Mutations in an antibody Fv against an Enterobacterales AMP-binding protein

The surface covered by the antibody was a mostly helical face of an AMP-binding protein from Enterobacterales, with short loops between the helices and a mix of charged, polar and nonpolar side chains. The sequence used may be just one domain of that protein. All structures here were predicted, and every change in binding was a computational model's judgement of them, not a measurement.

Target sequence: AQLVMAPPDAHRDPEALQQLFARYKVTTTHFVPSMLAAFVAALDHPAAIACCASLRNVFCSGAALPTDLSRSWETLTRVPLHNL

Starting Fv: VH: DVQLQESGPSLVKPSQTLSLTCSVTGDSVSIDGWSWIRKFPGNRLEYMGYVNGGGSTYYNPSLKSRISITRDTSKNQYYLDLNSVTTEDTATYYCANRLLYYWGQGTLVTVSA VL: DIVLTQSPATLSVTPGNSVSLSCRASQSVDIFLHWYQQKSHESPRLLIKYASQSMSGIPSRFSGSGSGTDFTLSINSVETEDFGMYFCQQSYSRPRTFGGGTKLEIK

Binder residues are labelled HC for the heavy chain and LC for the light chain, with numbering sequential along each chain. At the start, the HC loops lay against target R12, D13, E15, S34, M35, A41 and A42. The LC covered target P46, I49 and the helix running from D68 to L76, and both chains reached target D44. Each trial was made on the incumbent, the best design so far, and compared with it.

Trial 1 combined L to Y at HC position 99 with Y to A at LC position 92, and ranked lower. In CDR-H3, the leucine had rested on target A41, and the larger tyrosine also reached A42 and D44. In CDR-L3, alanine only grazed target H45 and P46, where a ring had packed against the proline. The pose shifted: LC F32 gained contacts, but HC I31 left target S34 and M35, and HC Y50 lost its hydrogen bond to target E15. Either mutation could have been responsible, and neither was kept.

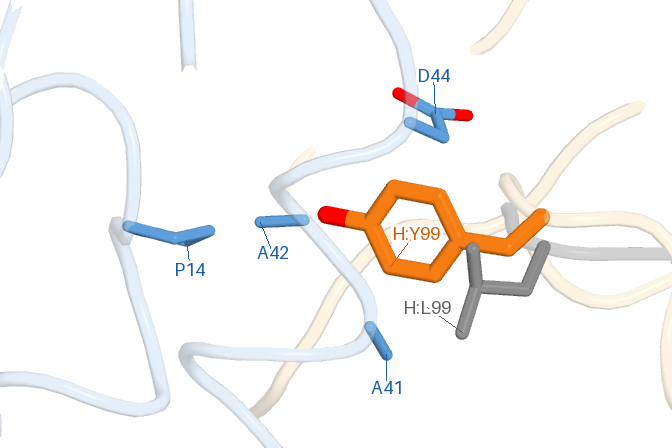
L to Y at HC position 99 near target P14, A41, A42 and D44, with the old binder laid onto the new pose, the old side chain gray, the new one orange and target residues blue. Throughout, dashed lines are the polar contacts of just the one model drawn; some don't hold up in repeat predictions, and the text doesn't count them.

Trial 2, Q to E at LC position 53, underperformed in silico. This CDR-L2 glutamine had lain against target R71 and hydrogen-bonded to T75. A carboxylate might seem a natural partner for the arginine, but the variant could not be placed reliably. Losing the amide's hydrogen-bond donor was one possible cause.

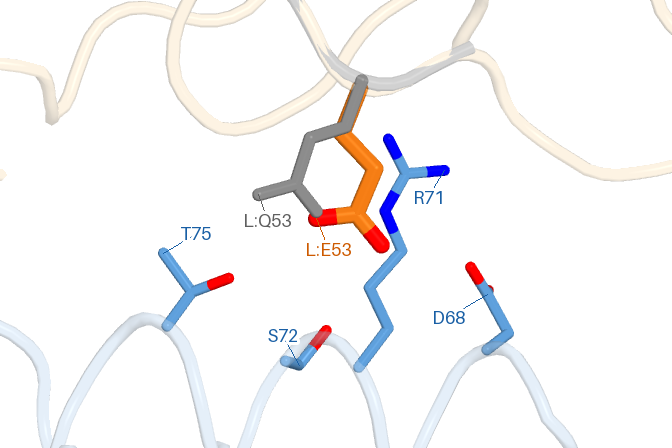
Q to E at LC position 53, laid onto the earlier design's pose, with target D68, R71, S72 and T75.

Trial 3 changed I to S at HC position 31 and left the ranking about level. The CDR-H1 isoleucine had packed against target S34 and M35, whereas serine merely skimmed H11, S34 and A38. That nonpolar contact apparently contributed little. The incumbent stayed.

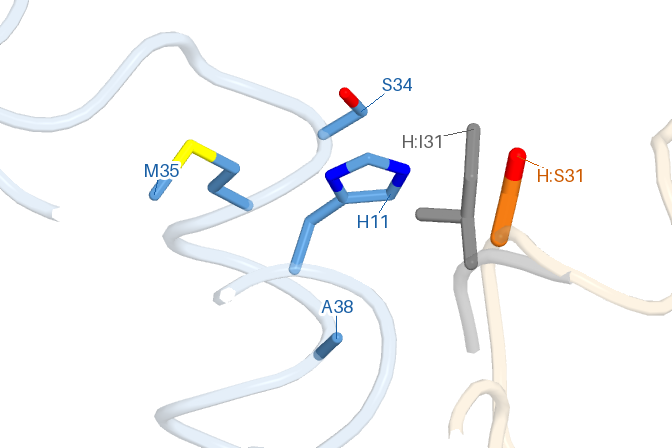
I to S at HC position 31, with target H11, S34, M35 and A38.

In trial 4, R to T at HC position 98, the modelled interaction got weaker. From CDR-H3, the arginine had formed salt bridges with target E15 and D44 while lying across A41 and A42. The variant had no dependable pose, probably because a short, neutral threonine could neither reach those acids nor offset their charge.

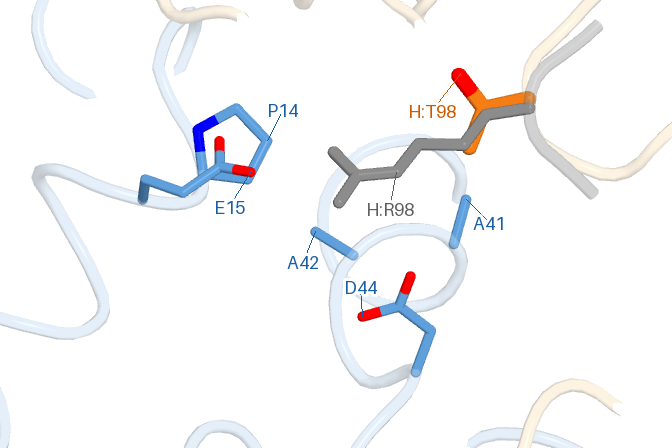
R to T at HC position 98, with target E15, A41, A42 and D44.

Trial 5, Y to V at HC position 50, ranked far lower. The CDR-H2 tyrosine had hydrogen-bonded to target E15, and valine has neither the hydroxyl nor the reach to do so. Its placement was uncertain, so the loss of that bond could not be separated from the loss of the ring's bulk.

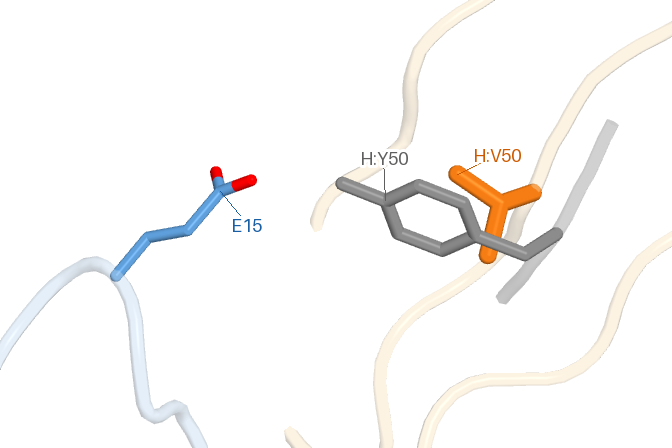
Y to V at HC position 50, with target E15.

Trial 6 paired Q to R at LC position 53 with R to K at LC position 96, and performed about as well as the incumbent in silico. LC R53 still packed against target R71, despite their like charges, but no longer bonded to T75. In CDR-L3, LC K96 preserved the salt bridge to target D44. Elsewhere, LC R94 lost its bridge to that aspartate and LC K49 its bond to the target D68 backbone, while LC S91 bonded to the target D44 backbone and HC S30 met target R12. Gains and losses may have cancelled. The pair was not carried forward.

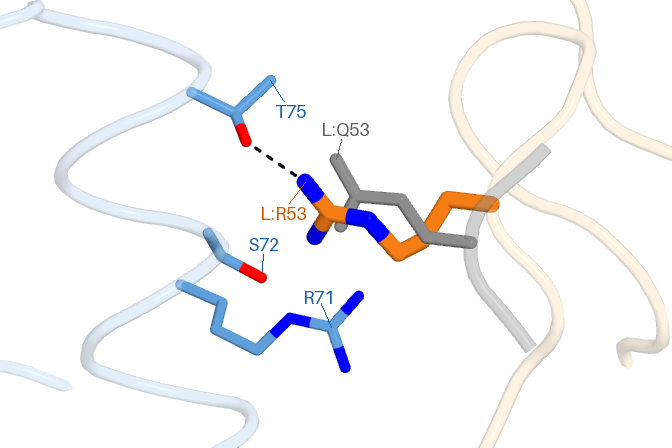
Q to R at LC position 53, with target R71, S72 and T75.

Trial 7 made S to Y at HC position 56 and R to Y at HC position 98. The modelled interaction became much weaker. The CDR-H2 serine had only brushed target D13, whereas the arginine had bridged E15 and D44. No reliable pose emerged. Given trial 4, removing the positive charge was a likely cause, though the added bulk at HC position 56 may have contributed.

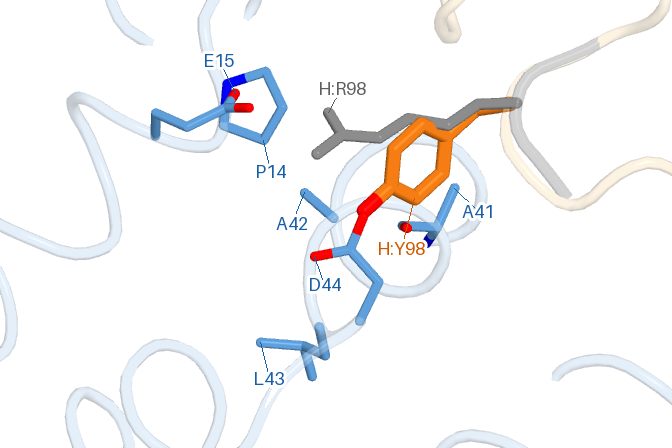
R to Y at HC position 98, laid onto the earlier design's pose, with target E15, A41, A42 and D44.

Trial 8 combined L to N at HC position 99 with S to D at LC position 93, and ranked higher. Asparagine, polar but close to leucine in size, kept the contact with target A41. The CDR-L3 position had no steady contact as either serine or aspartate, and HC N52 lost its hydrogen bond to target D13. These contacts did not explain the gain, and neither mutation could be credited alone. Both entered the new incumbent.

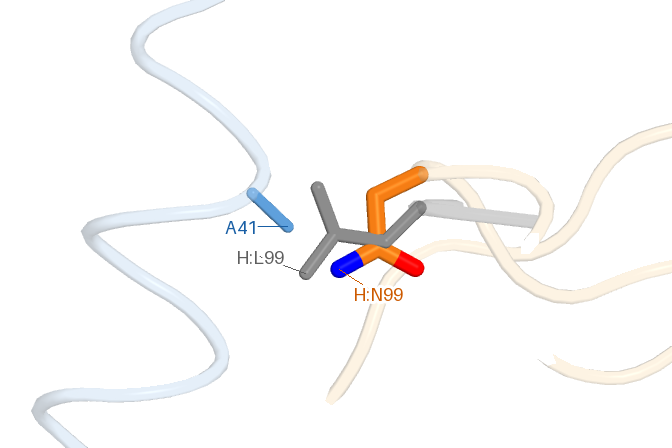
L to N at HC position 99, with target A41.

Trial 9, G to Y at HC position 53, underperformed in silico. The CDR-H2 glycine had scarcely reached target R12. Tyrosine packed against that residue, but HC I31 came away from target S34, suggesting that making room for the ring disturbed the fit nearby.

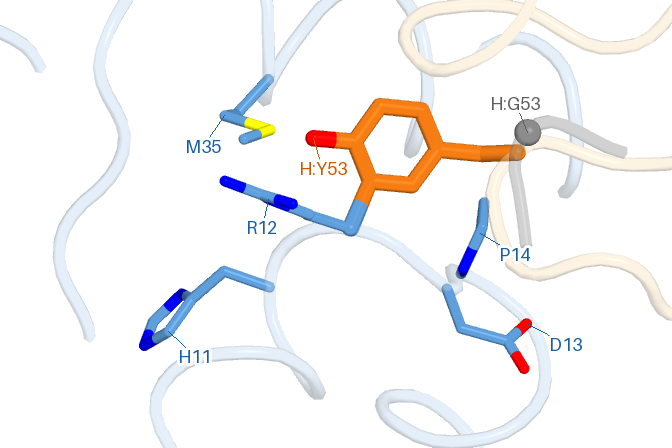
G to Y at HC position 53, with target H11, R12, D13, P14 and M35.

Trial 10 changed G to S at HC position 53 and also ranked lower. Serine added a hydrogen bond to the target R12 backbone, and LC F32 gained packing against target D44 and P46, so the contacts gave no reason for the drop. Since small and large side chains both fared worse, the loop may have depended on a backbone shape that glycine adopts most easily.

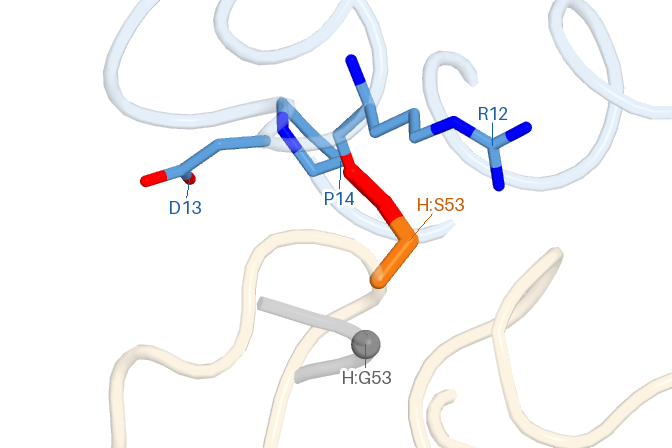
G to S at HC position 53, with target R12, D13 and P14.

With G to E at HC position 53 and Y to V at LC position 50, trial 11 weakened the modelled interaction greatly. The CDR-L2 tyrosine had spread across target S72, T75 and L76, more helix surface than valine would be expected to cover, and the glycine beside target R12 had already proved hard to replace. Without a trustworthy pose, the loss could not be apportioned.

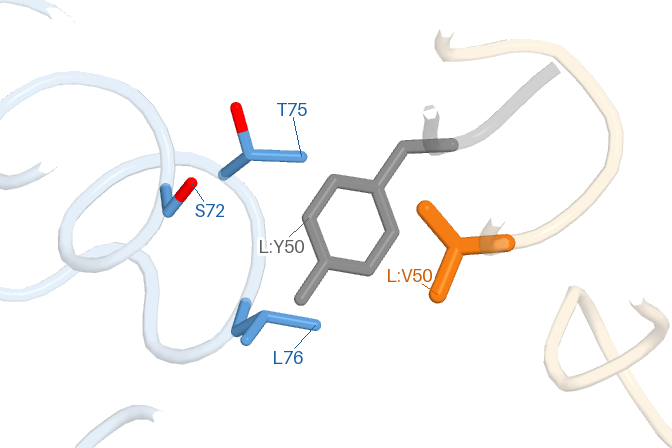
Y to V at LC position 50, with target S72, T75 and L76.

Trial 12, I to T at LC position 31, outperformed the incumbent in silico and replaced it. Both side chains made only glancing contact with target T75 from CDR-L1. The new packing appeared in CDR-L3, with LC D93 against target P46 and LC R94 against target D44 and H45. A smaller, more polar residue at the rim may have let the LC settle differently.

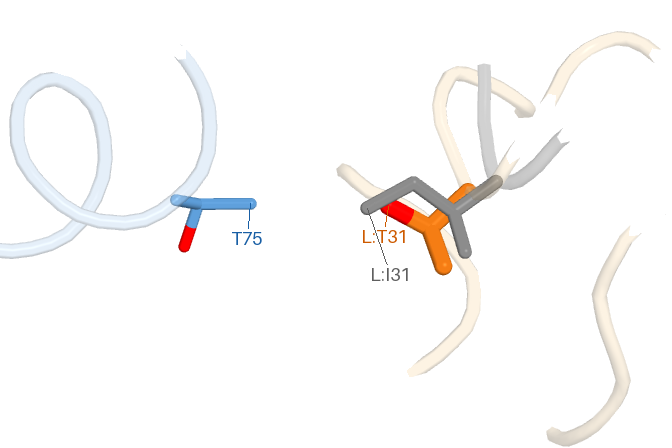
I to T at LC position 31, with target T75.

Trial 13 repeated Q to E at LC position 53 on the updated incumbent, and ranked far lower. Where glutamine had engaged target R71 and T75, glutamate held no steady contact. LC K49 lost its bond to the target D68 backbone, and LC Y50 lifted off target S72 and T75. A new backbone hydrogen bond between HC S30 and target R12 did not compensate. Glutamate had now lost on two backgrounds while arginine had been tolerated in a pair, suggesting that this spot disfavored negative charge, perhaps because of target D68, or needed a hydrogen-bond donor.

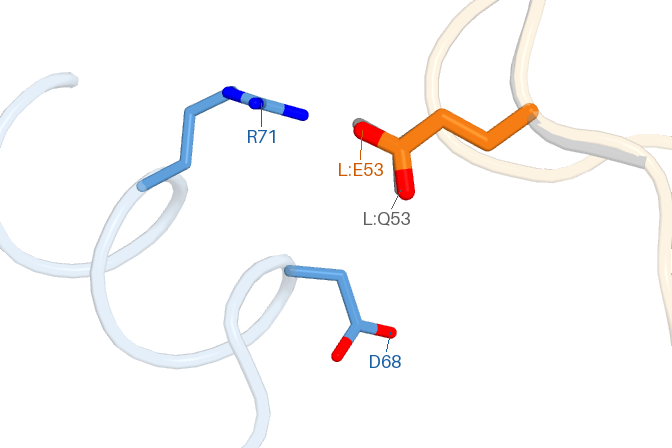
Q to E at LC position 53, with the old binder laid onto the new pose, beside target D68 and R71.

In trial 14, G to L at HC position 54, the modelled interaction got much weaker. This CDR-H2 glycine had made a main-chain hydrogen bond with the backbone of target R12, and the variant could not be positioned with confidence. Leucine has the same backbone groups, so its side chain probably crowded the close approach or altered the turn.

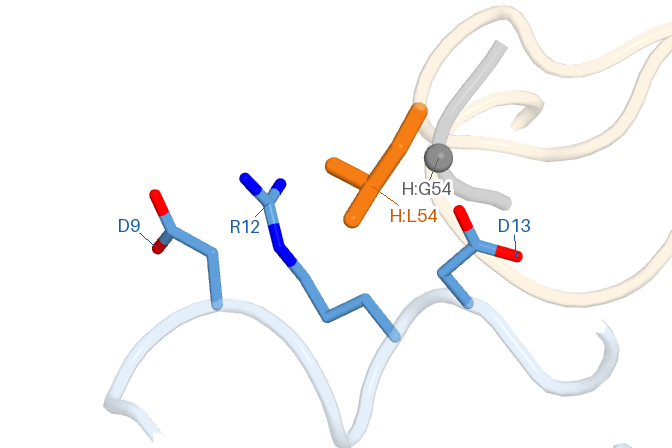
G to L at HC position 54, with target D9, R12 and D13.

Trial 15 brought S to N at HC position 30 and Y to F at LC position 92, with no real change in rank. In CDR-H1, serine's hydrogen bond to target R12 gave way to packing by asparagine. Phenylalanine sat against target P46 as tyrosine had, suggesting that the ring mattered more than its hydroxyl. The incumbent was retained.

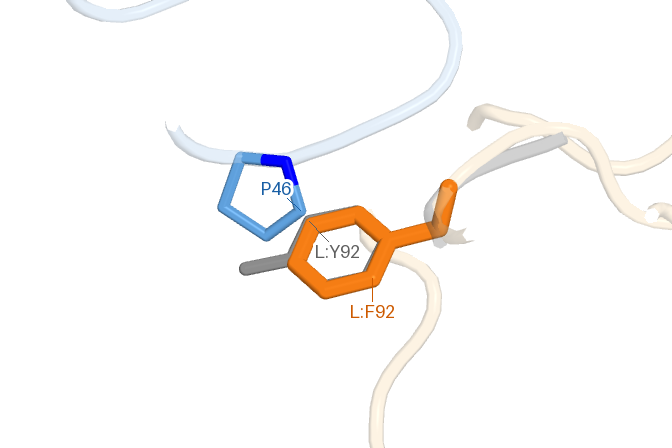
Y to F at LC position 92, with target P46.

Trial 16 joined G to N at HC position 54 with R to F at HC position 98, and underperformed by a wide margin in silico. It replaced both the glycine bonded to target R12 and the arginine bridging target E15 and D44, leaving the pose unresolved. Each position had already suffered from a lone substitution, so both plausibly contributed.

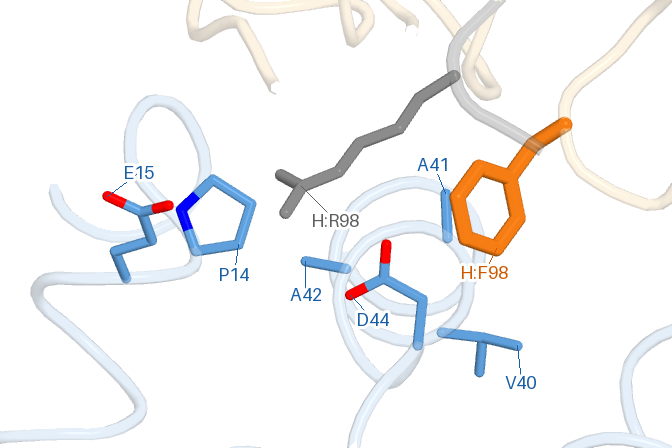
R to F at HC position 98, with target E15, A41, A42 and D44.

Trial 17, V to I at LC position 29, ranked higher and became the incumbent. Neither side chain was in steady contact with the target, so the interface offered no explanation. This CDR-L1 position usually points into the antibody, and the extra carbon may have supported the loop from within.

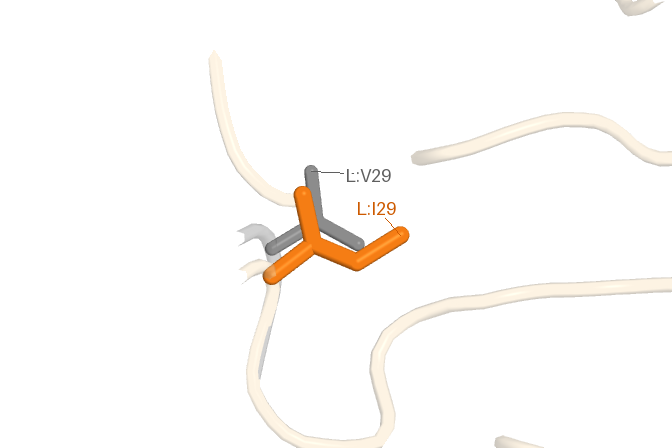
V to I at LC position 29, with no target residue near enough to draw.

The design from trial 17 was the best overall. It ranked far higher than the start, and its interface was predicted with confidence. It carried L to N at HC position 99, V to I at LC position 29, I to T at LC position 31 and S to D at LC position 93.

Final Fv: VH: DVQLQESGPSLVKPSQTLSLTCSVTGDSVSIDGWSWIRKFPGNRLEYMGYVNGGGSTYYNPSLKSRISITRDTSKNQYYLDLNSVTTEDTATYYCANRNLYYWGQGTLVTVSA VL: DIVLTQSPATLSVTPGNSVSLSCRASQSIDTFLHWYQQKSHESPRLLIKYASQSMSGIPSRFSGSGSGTDFTLSINSVETEDFGMYFCQQSYDRPRTFGGGTKLEIK

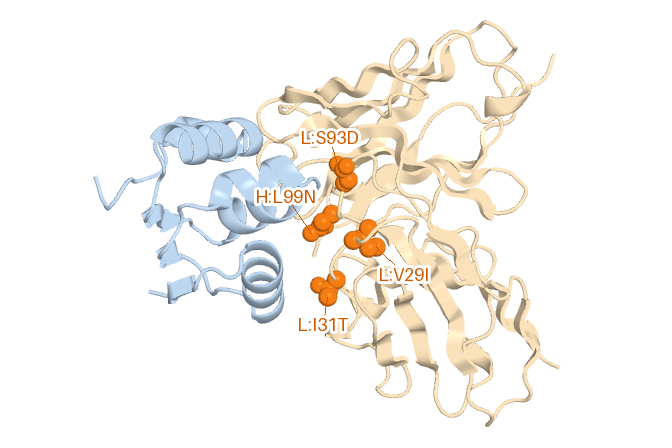
The whole final complex, with the target pale blue, the binder pale orange and side chains that differ from the start as orange spheres.

Against this target, the predictions favored a binder that met the acidic residues with long, complementary side chains: arginine at HC position 98 between target E15 and D44, and tyrosine at HC position 50 bonded to E15. They also favored glycines at HC positions 53 and 54, both of which bonded to the target R12 backbone in the final model. On the LC, glutamine at position 53 suited target R71 and T75. Aromatic rings appeared useful at LC position 50, over target S72, T75 and L76, and at LC position 92, against target P46, though that evidence came from paired mutations. HC N52 and LC F32, K49 and R94 also made contacts but were never varied.

The predicted gains came from modest changes at positions with little or no direct contact: isoleucine at LC 29, threonine at LC 31, and asparagine at HC 99 together with aspartate at LC 93. The changes to avoid, by the same predictions, were removing the charge at HC 98, shortening HC Y50, adding side chains at HC 53 or 54, and placing glutamate at LC 53.